Interviewer: The target is a GIY-YIG catalytic domain-containing protein from Thermoactinomycetaceae, possibly just one domain of it.

Target sequence: MNINFDRIIPVEDVLHPGFAYWLRKHDLSHSISGLYFFYNDTGNLLYIGWSSDLTKRVRTHLKGNANTKRFIAEVAEVRLLFADSFDAFREQYPECCEGVDIEYYLIEKMSPKYNDARPRPKVHP

Starting minibinder: MDEAEVRRRIKRFFSREYGRLLADPDEMSEEEVREVYNKLRSFERWFESIDAEGFSEENKHFFRSYYRFVRILRKLFEDELRFRA

A model of the two together, with the target as the first chain:
Amino acid sequence: MNINFDRIIPVEDVLHPGFAYWLRKHDLSHSISGLYFFYNDTGNLLYIGWSSDLTKRVRTHLKGNANTKRFIAEVAEVRLLFADSFDAFREQYPECCEGVDIEYYLIEKMSPKYNDARPRPKVHP
Amino acid sequence: MDEAEVRRRIKRFFSREYGRLLADPDEMSEEEVREVYNKLRSFERWFESIDAEGFSEENKHFFRSYYRFVRILRKLFEDELRFRA
Repeated sequence: MNINFDRIIPVEDVLHPGFAYWLRKHDLSHSISGLYFFYNDTGNLLYIGWSSDLTKRVRTHLKGNANTKRFIAEVAEVRLLFADSFDAFREQYPECCEGVDIEYYLIEKMSPKYNDARPRPKVHP
Repeated sequence: MDEAEVRRRIKRFFSREYGRLLADPDEMSEEEVREVYNKLRSFERWFESIDAEGFSEENKHFFRSYYRFVRILRKLFEDELRFRA
């Protein structure tokens, strides 16, 4: 798949002290909803998740959330796809039409290394 | 060194220190920042003493990932110490 990500962020910037540092550097704000993607240093996809507040969720995951302890050291890069970009994504991938859960669709198509084998489909805007 | 032992030592270090390693250094006492920095620097030197070329591909990735992570964290704590100096 060839996804047009809204942001591509080195993990060092997310780990930097001060929540505002990486928001300013990468032109981010609070309460941006969408999908986050964790990649390793060789470009392999580790994990996909959804959040109504991407910036808070990504930092929480990489600063000590128990769910990411399995692979946190492998993360080299975070990529974001904003919910505002979902219409453009569906134009590019028409089988992911209205009513199809984009998170679930991408987990099935991209097979991230660490996503749970039992995803729970959700309706996302 | 045995790759299984290297893997166990890395896991042990992070299981012991996880909360402090990921805390923001600017919210810690200078004594605590220096303690965590010294641990990270010592562990970084240990990584540099290990020849991982003979490891399985999985254990090479594990080793390199944690070495990279330790260097990132060490720099964050080092920068905080320099700022306070």

Designer: Every structure and binding effect here is a computed prediction, not a measurement.

Interviewer: The first round gives the binder aspartate in place of Gly19, asparagine in place of Ser65 and isoleucine in place of Leu76. Gly19 has no steady contact, Ser65 rests on target Glu74, and Leu76 on target Leu15. What happens?

Designer: Predicted binding is stronger, and this becomes the parent, the design that further swaps build on. Asn65 adds target Ala73 and Ile76 adds target Pro17, while Asp19 makes no steady contact. Broader packing may explain the gain, though no swap is isolated.

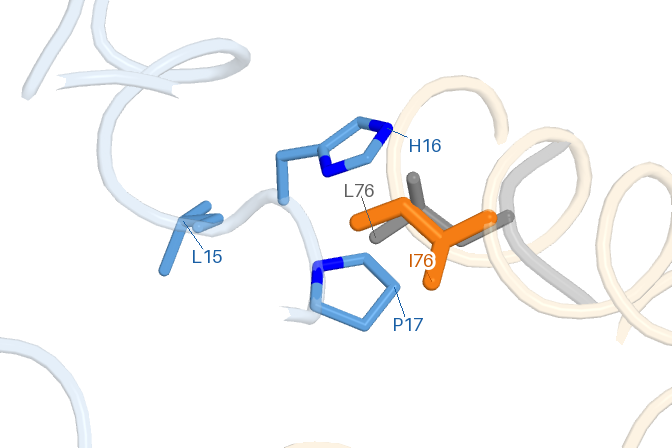
Isoleucine in place of Leu76 near target Leu15, His16 and Pro17, with the old side chain gray, the new orange and target residues blue. Throughout, dashed lines are the polar contacts of just the one model drawn; the text follows the consensus of the predictions, so the two can differ.

Interviewer: What about phenylalanine in place of Ile72, which lies against target Glu12, and valine in place of Ile76, which covers target Leu15 and Pro17?

Designer: A large predicted loss, with no reliable binding arrangement, so the parent stays. The ring may crowd its site, or the shorter valine may leave hydrophobic surface uncovered.

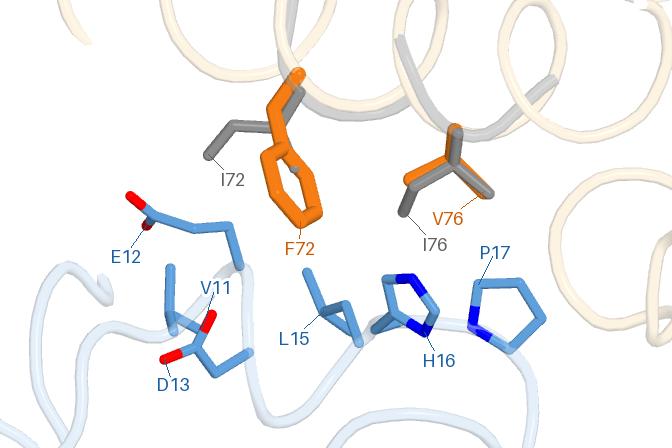
Phenylalanine in place of Ile72 and valine in place of Ile76, overlaid on the parent's pose near target Glu12, Leu15 and Pro17.

Interviewer: Next come phenylalanine in place of Tyr18, arginine in place of Pro25 and glycine in place of Tyr66. The originals touch target Lys69, Pro17 and Ala73, respectively.

Designer: Predicted binding is far weaker, and the binder's position becomes uncertain. Glycine tends to destabilize helices, and losing proline loosens a loop, so either could unsettle the binding face.

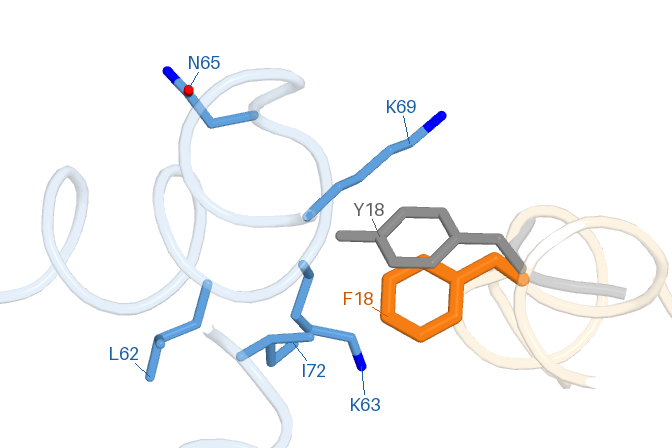
Phenylalanine in place of Tyr18, overlaid on the parent's pose near target Lys63, Lys69 and Ile72.

Interviewer: And threonine in place of Asp2, with proline in place of Glu57? Neither original steadily touches the target.

Designer: The pair is predicted to be tolerated, with about no change, and is not kept. Both positions remain off the interface. Elsewhere, binder Arg64 gains a salt bridge to target Asp41, and binder Asp24 stops packing against target Pro17.

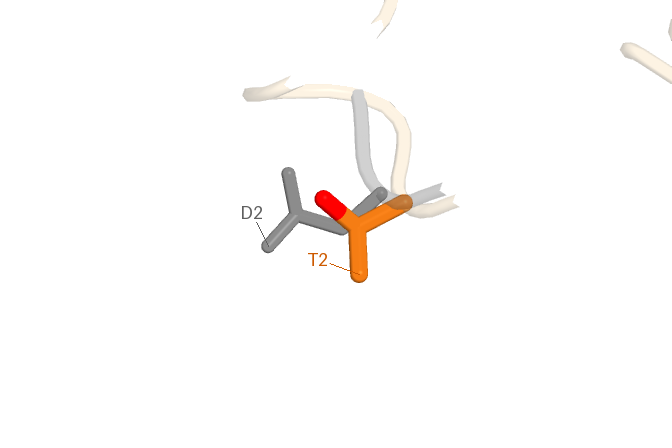
Threonine in place of Asp2, with no target residue close enough to draw.

Interviewer: Now valine in place of Ala23, threonine in place of Asp24, histidine in place of Tyr66 and proline in place of Arg68. On the target, Ala23 grazes Lys63, Asp24 touches Pro17 and forms salt bridges with Arg59 and Lys63, and Tyr66 meets Ala73. Arg68 lies against target Ala76 and hydrogen-bonds to the backbone of Ala73, Glu74 and Val75.

Designer: This is predicted to be severely damaging, leaving no trustworthy pose. Threonine cannot form salt bridges, and proline both removes arginine's hydrogen bonds and strains the helix. Those two are the likeliest causes.

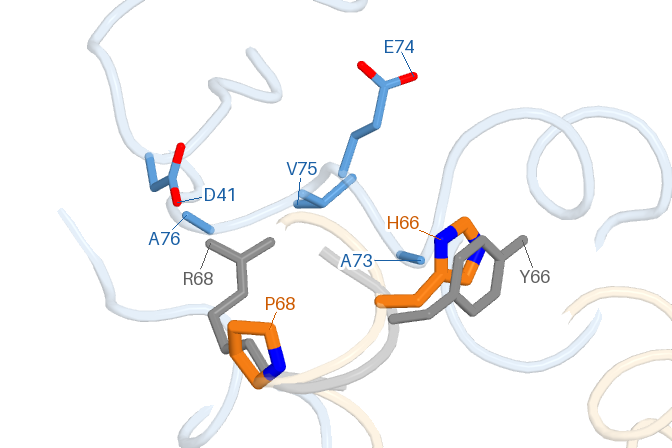
Proline in place of Arg68 and histidine in place of Tyr66, overlaid on the parent's pose near target Ala73, Glu74 and Val75.

Interviewer: Take valine in place of Leu22, leucine in place of Tyr66, aspartate in place of Arg68 and leucine in place of Phe69. Leu22 touches target Lys63 and Ile72, with a backbone hydrogen bond to Lys63. Tyr66 and Phe69 share target Ala73, Phe69 also meets target Ile72, and Arg68 holds the target backbone.

Designer: The predicted loss is large, and no dependable complex emerges. I suspect Asp68, which cannot donate hydrogen bonds to backbone carbonyls and brings negative charge near target Asp41 and Glu74. The other swaps may contribute.

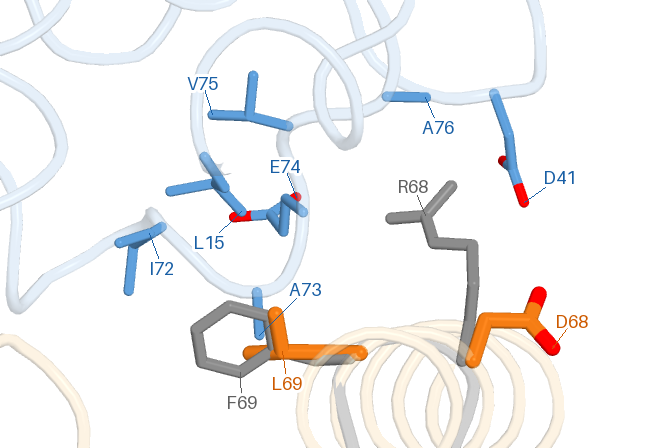
Aspartate in place of Arg68 and leucine in place of Phe69, overlaid on the parent's pose near target Asp41, Ile72 and Ala73.

Interviewer: How about aspartate in place of Tyr18, which leans on target Lys69, and isoleucine in place of Leu22, beside target Lys63 and Ile72?

Designer: Much weaker predicted binding, with the placement in doubt. Aspartate gives up the ring's packing surface, while isoleucine branches close to the backbone and may fit poorly where leucine's backbone bonds to the target.

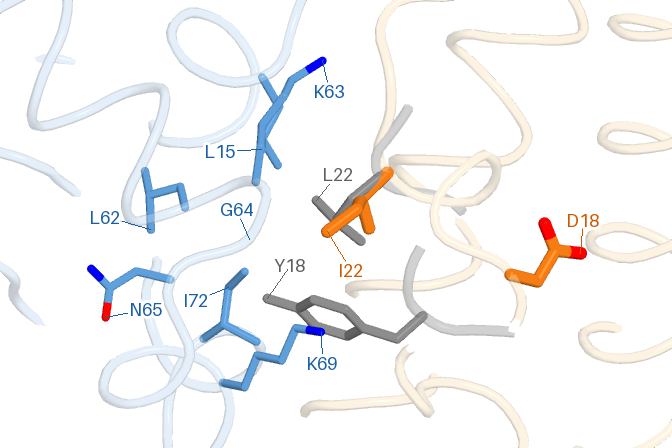
Isoleucine in place of Leu22 and aspartate in place of Tyr18, near target Lys63, Lys69 and Ile72.

Interviewer: This round has tyrosine in place of Asp24, leucine in place of Asn65, phenylalanine in place of Arg68 and glutamine in place of Ile76. On the target, the originals engage Arg59 and Lys63, Ala73 and Glu74, the backbone around Ala73, and Leu15 and Pro17, in that order.

Designer: Together they are predicted to be very damaging, and the docking is unresolved. The chemistry looks inverted: aromatic rings replace charged partners, and a polar amide faces a hydrophobic patch.

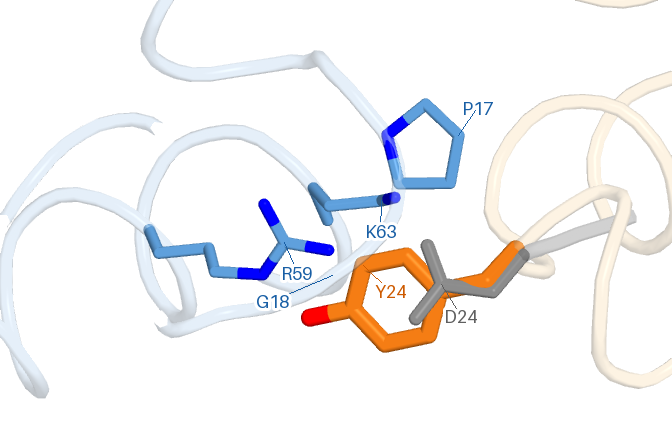
Tyrosine in place of Asp24, overlaid on the parent's pose near target Pro17, Arg59 and Lys63.

Interviewer: What of methionine in place of Ile72, next to target Glu12, and threonine in place of Ile76, over target Leu15 and Pro17?

Designer: Predicted binding is far weaker, without a credible pose. Threonine, like valine earlier, is smaller than isoleucine and may underfill the patch. But both rounds also change binder position 72, so the cause stays open.

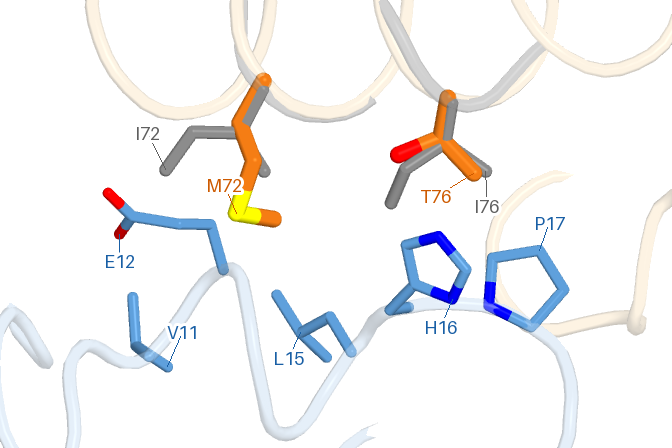
Threonine in place of Ile76 and methionine in place of Ile72, overlaid on the parent's pose near target Glu12, Leu15 and Pro17.

Interviewer: Consider glutamate in place of Asp24, aspartate in place of Asn65, arginine in place of Phe69 and threonine in place of Ile72. Asp24 pairs with target Arg59 and Lys63, and Asn65 touches target Ala73 and Glu74. Phe69 covers target Ile72 and Ala73, and binder Ile72 meets target Glu12.

Designer: A large predicted loss, with no convincing fit, so the first round's design remains the parent. Arg69 would put charge on nonpolar surface, and Asp65 could repel target Glu74.

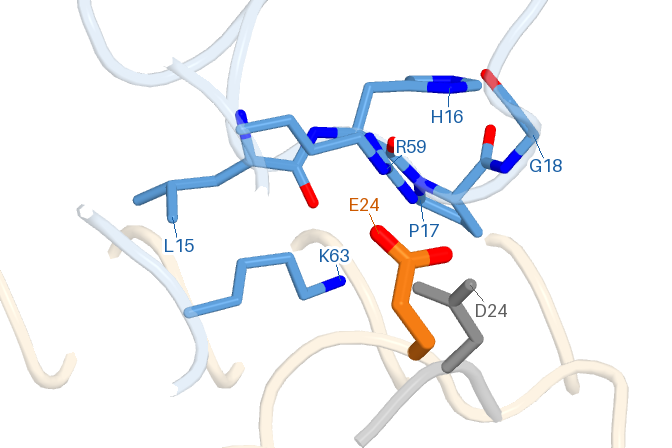
Glutamate in place of Asp24, overlaid on the parent's pose near target Pro17, Arg59 and Lys63.

Interviewer: Then alanine in place of Leu21, which has no steady target contact, and leucine in place of Phe69, which sits on target Ile72 and Ala73?

Designer: The pair is predicted to be advantageous and becomes the parent. Ala21 stays off the target, and Leu69 keeps only Ala73. Binder Ile76 and Asp79 now reach target His16, the latter by a hydrogen bond, while binder Arg68 leaves target Ala76. Smaller side chains may let the helix settle differently. The earlier loss involving Leu69 probably owed more to its accompanying swaps.

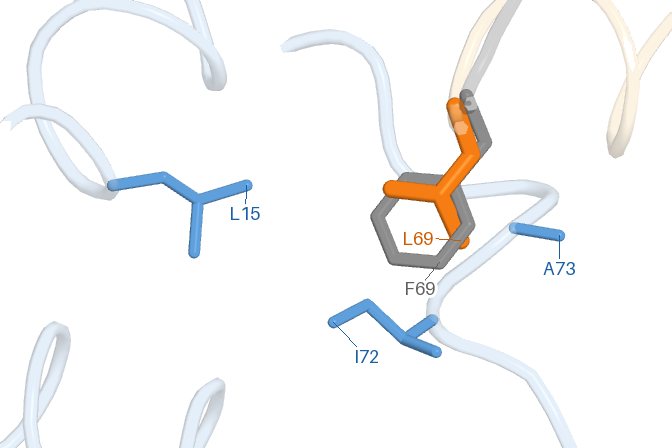
Leucine in place of Phe69, near target Leu15, Ile72 and Ala73.

Interviewer: Next are arginine in place of Phe14, glutamine in place of Asp26, aspartate in place of His61 and histidine in place of Tyr66. Only Tyr66 has a steady contact, with target Ala73.

Designer: Predicted binding is stronger, and all four enter the parent. On the target, Gln26 packs against Pro17, His66 keeps Ala73, and Arg14 just brushes Lys69 and Arg70. Asp61 has no steady partner. Binder Leu69 regains target Ile72, while binder Leu22 loses it and Tyr18 leaves target Lys69. Added coverage of Pro17 may help, but the credit cannot be divided.

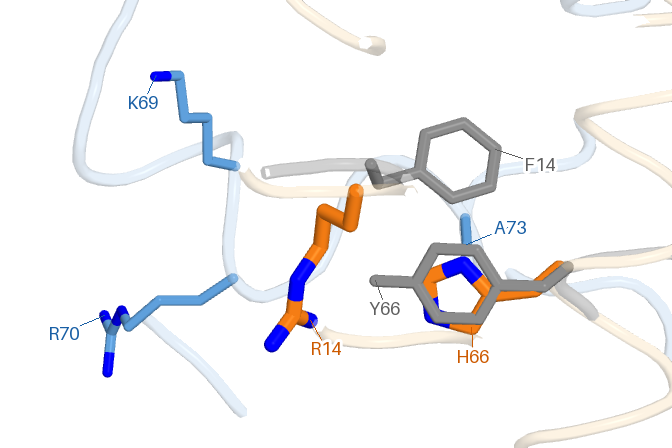
Histidine in place of Tyr66 and arginine in place of Phe14, near target Lys69, Arg70 and Ala73.

Interviewer: Suppose we have glutamate in place of Asp24, aspartate in place of Asn65 and glutamine in place of Arg68. On the target, the originals contact Arg59 and Lys63, Ala73 and Glu74, and the Ala73 backbone, respectively.

Designer: That brings a large predicted loss. Glu24 preserves both salt bridges. Asp65 still packs, but sits near the like charges of target Asp41 and Glu74, and Gln68 loses the hydrogen bond and only skims Asp41. Repulsion and that missing bond probably outweigh the new packing of binder Tyr18 and Leu22.

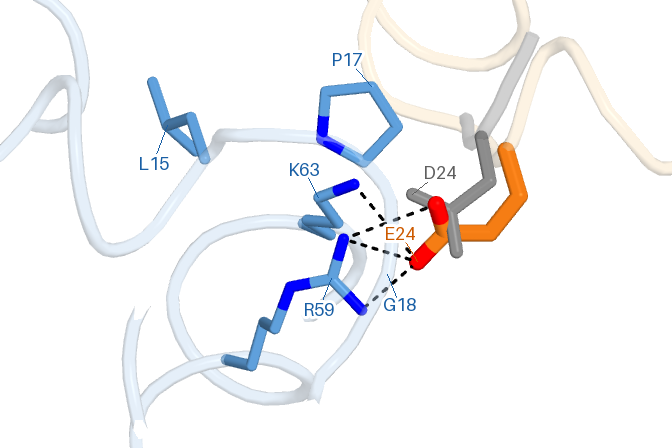
Glutamate in place of Asp24, near target Pro17, Arg59 and Lys63.

Interviewer: And leucine in place of Arg14, alanine in place of Leu22, serine in place of Asp24 and glutamate in place of Leu69? Arg14 grazes target Lys69 and Arg70, and Leu22's backbone bonds to target Lys63. Asp24 has its salt bridges, and Leu69 covers target Ile72 and Ala73.

Designer: Predicted binding is far weaker, and the pose is unreliable. Serine removes a useful charge, while glutamate, like arginine before it, puts one on a nonpolar patch. Either could be responsible.

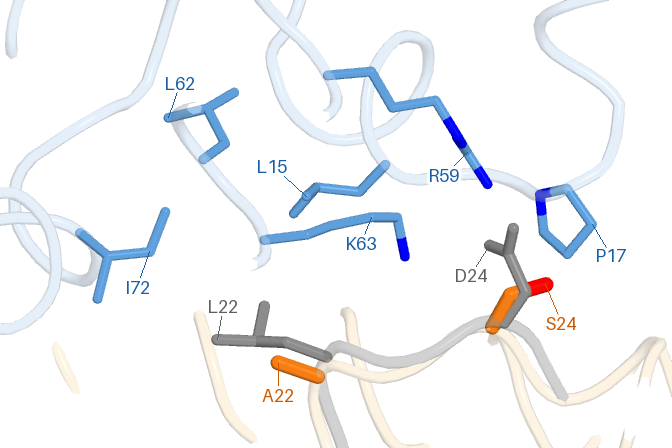
Serine in place of Asp24 and alanine in place of Leu22, overlaid on the parent's pose near target Arg59, Lys63 and Ile72.

Interviewer: What about tyrosine in place of Arg14, valine in place of Ala23 and asparagine in place of Asp79? The originals lightly touch target Lys69 and Arg70, Lys63, and His16, respectively.

Designer: They are predicted to be damaging, so the parent stands. Tyr14 and Asn79 have no steady partners, and Val23 still grazes Lys63. Target Ile72 trades binder Leu69 for Leu22, and binder Asp24 gains a hydrogen bond to target Gly18's backbone. These small shifts don't clearly explain the loss.

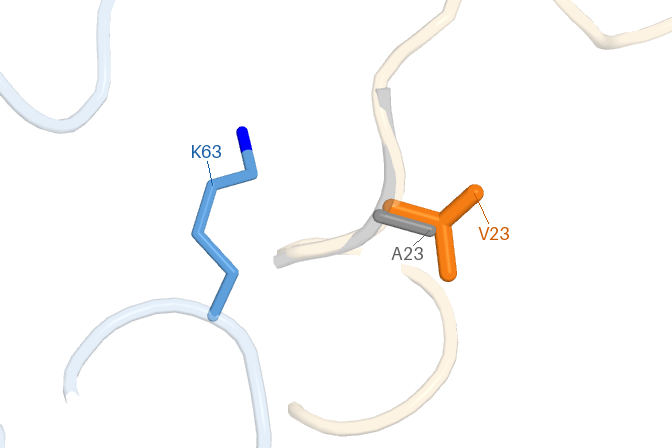
Valine in place of Ala23, near target Lys63.

Interviewer: Now serine in place of Asp24, asparagine in place of Pro25, histidine in place of Arg64 and phenylalanine in place of Ile72. On the target, Asp24 pairs with Arg59 and Lys63, Pro25 rests on Pro17, Arg64 pairs with Asp41, and Ile72 meets Glu12.

Designer: The predicted loss is large. Ser24 and Asn25 keep only faint contact, and His64 has no steady partner. Phe72 touches target Glu12 and Leu15, so a ring can fit there, and binder Leu22 packs more widely. That packing apparently cannot replace the lost salt bridges.

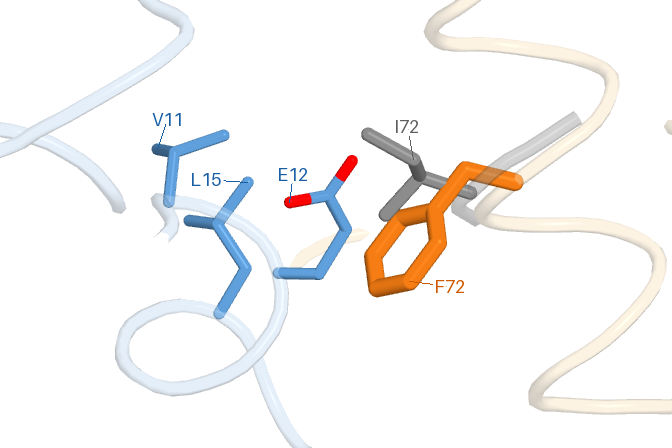
Phenylalanine in place of Ile72, near target Val11, Glu12 and Leu15.

Interviewer: Which design is best overall?

Designer: The parent from round twelve, which also carries the swaps of rounds one and eleven. Its predicted binding is far stronger than the starting design's, and its interface is modelled with confidence.

Final sequence: MDEAEVRRRIKRFRSREYDRALADPQEMSEEEVREVYNKLRSFERWFESIDAEGFSEENKDFFRNHYRLVRILRKIFEDELRFRA

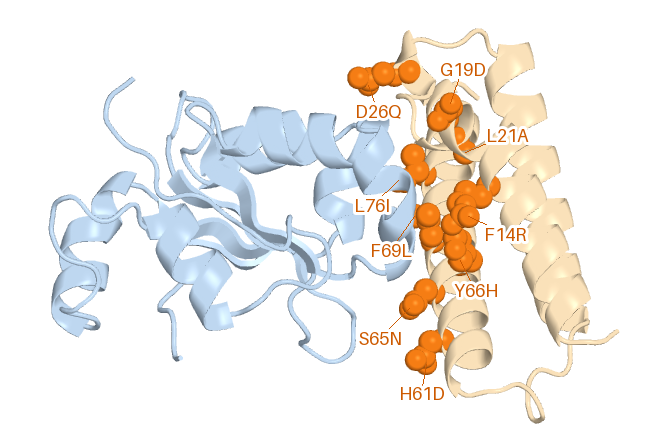
The final complex, with the target pale blue, the binder pale orange and side chains that differ from the start as orange spheres.

Interviewer: What does this target want from a binder?

Designer: The predictions favor complementary charges around nonpolar packing, although grouped swaps make each preference an inference. Binder Asp24 pairs with target Arg59 and Lys63, Asp19 now pairs with target Lys69, and Arg64 with target Asp41. Binder Arg68 and the backbone of Leu22 supply hydrogen bonds to target Ala73 and Lys63.

For packing, they favor hydrophobic binder residues at 69, 72 and 76: leucine on target Ile72 and Ala73, isoleucine beside Glu12, and isoleucine across Leu15, His16 and Pro17. Binder Pro25 and Gln26 also cover Pro17, while Asn65 and His66 sit on Ala73.

They disfavor losing the binder's acid at 24 or arginine at 68, adding an acid at 65, putting any charge at 69, or making 76 smaller or polar.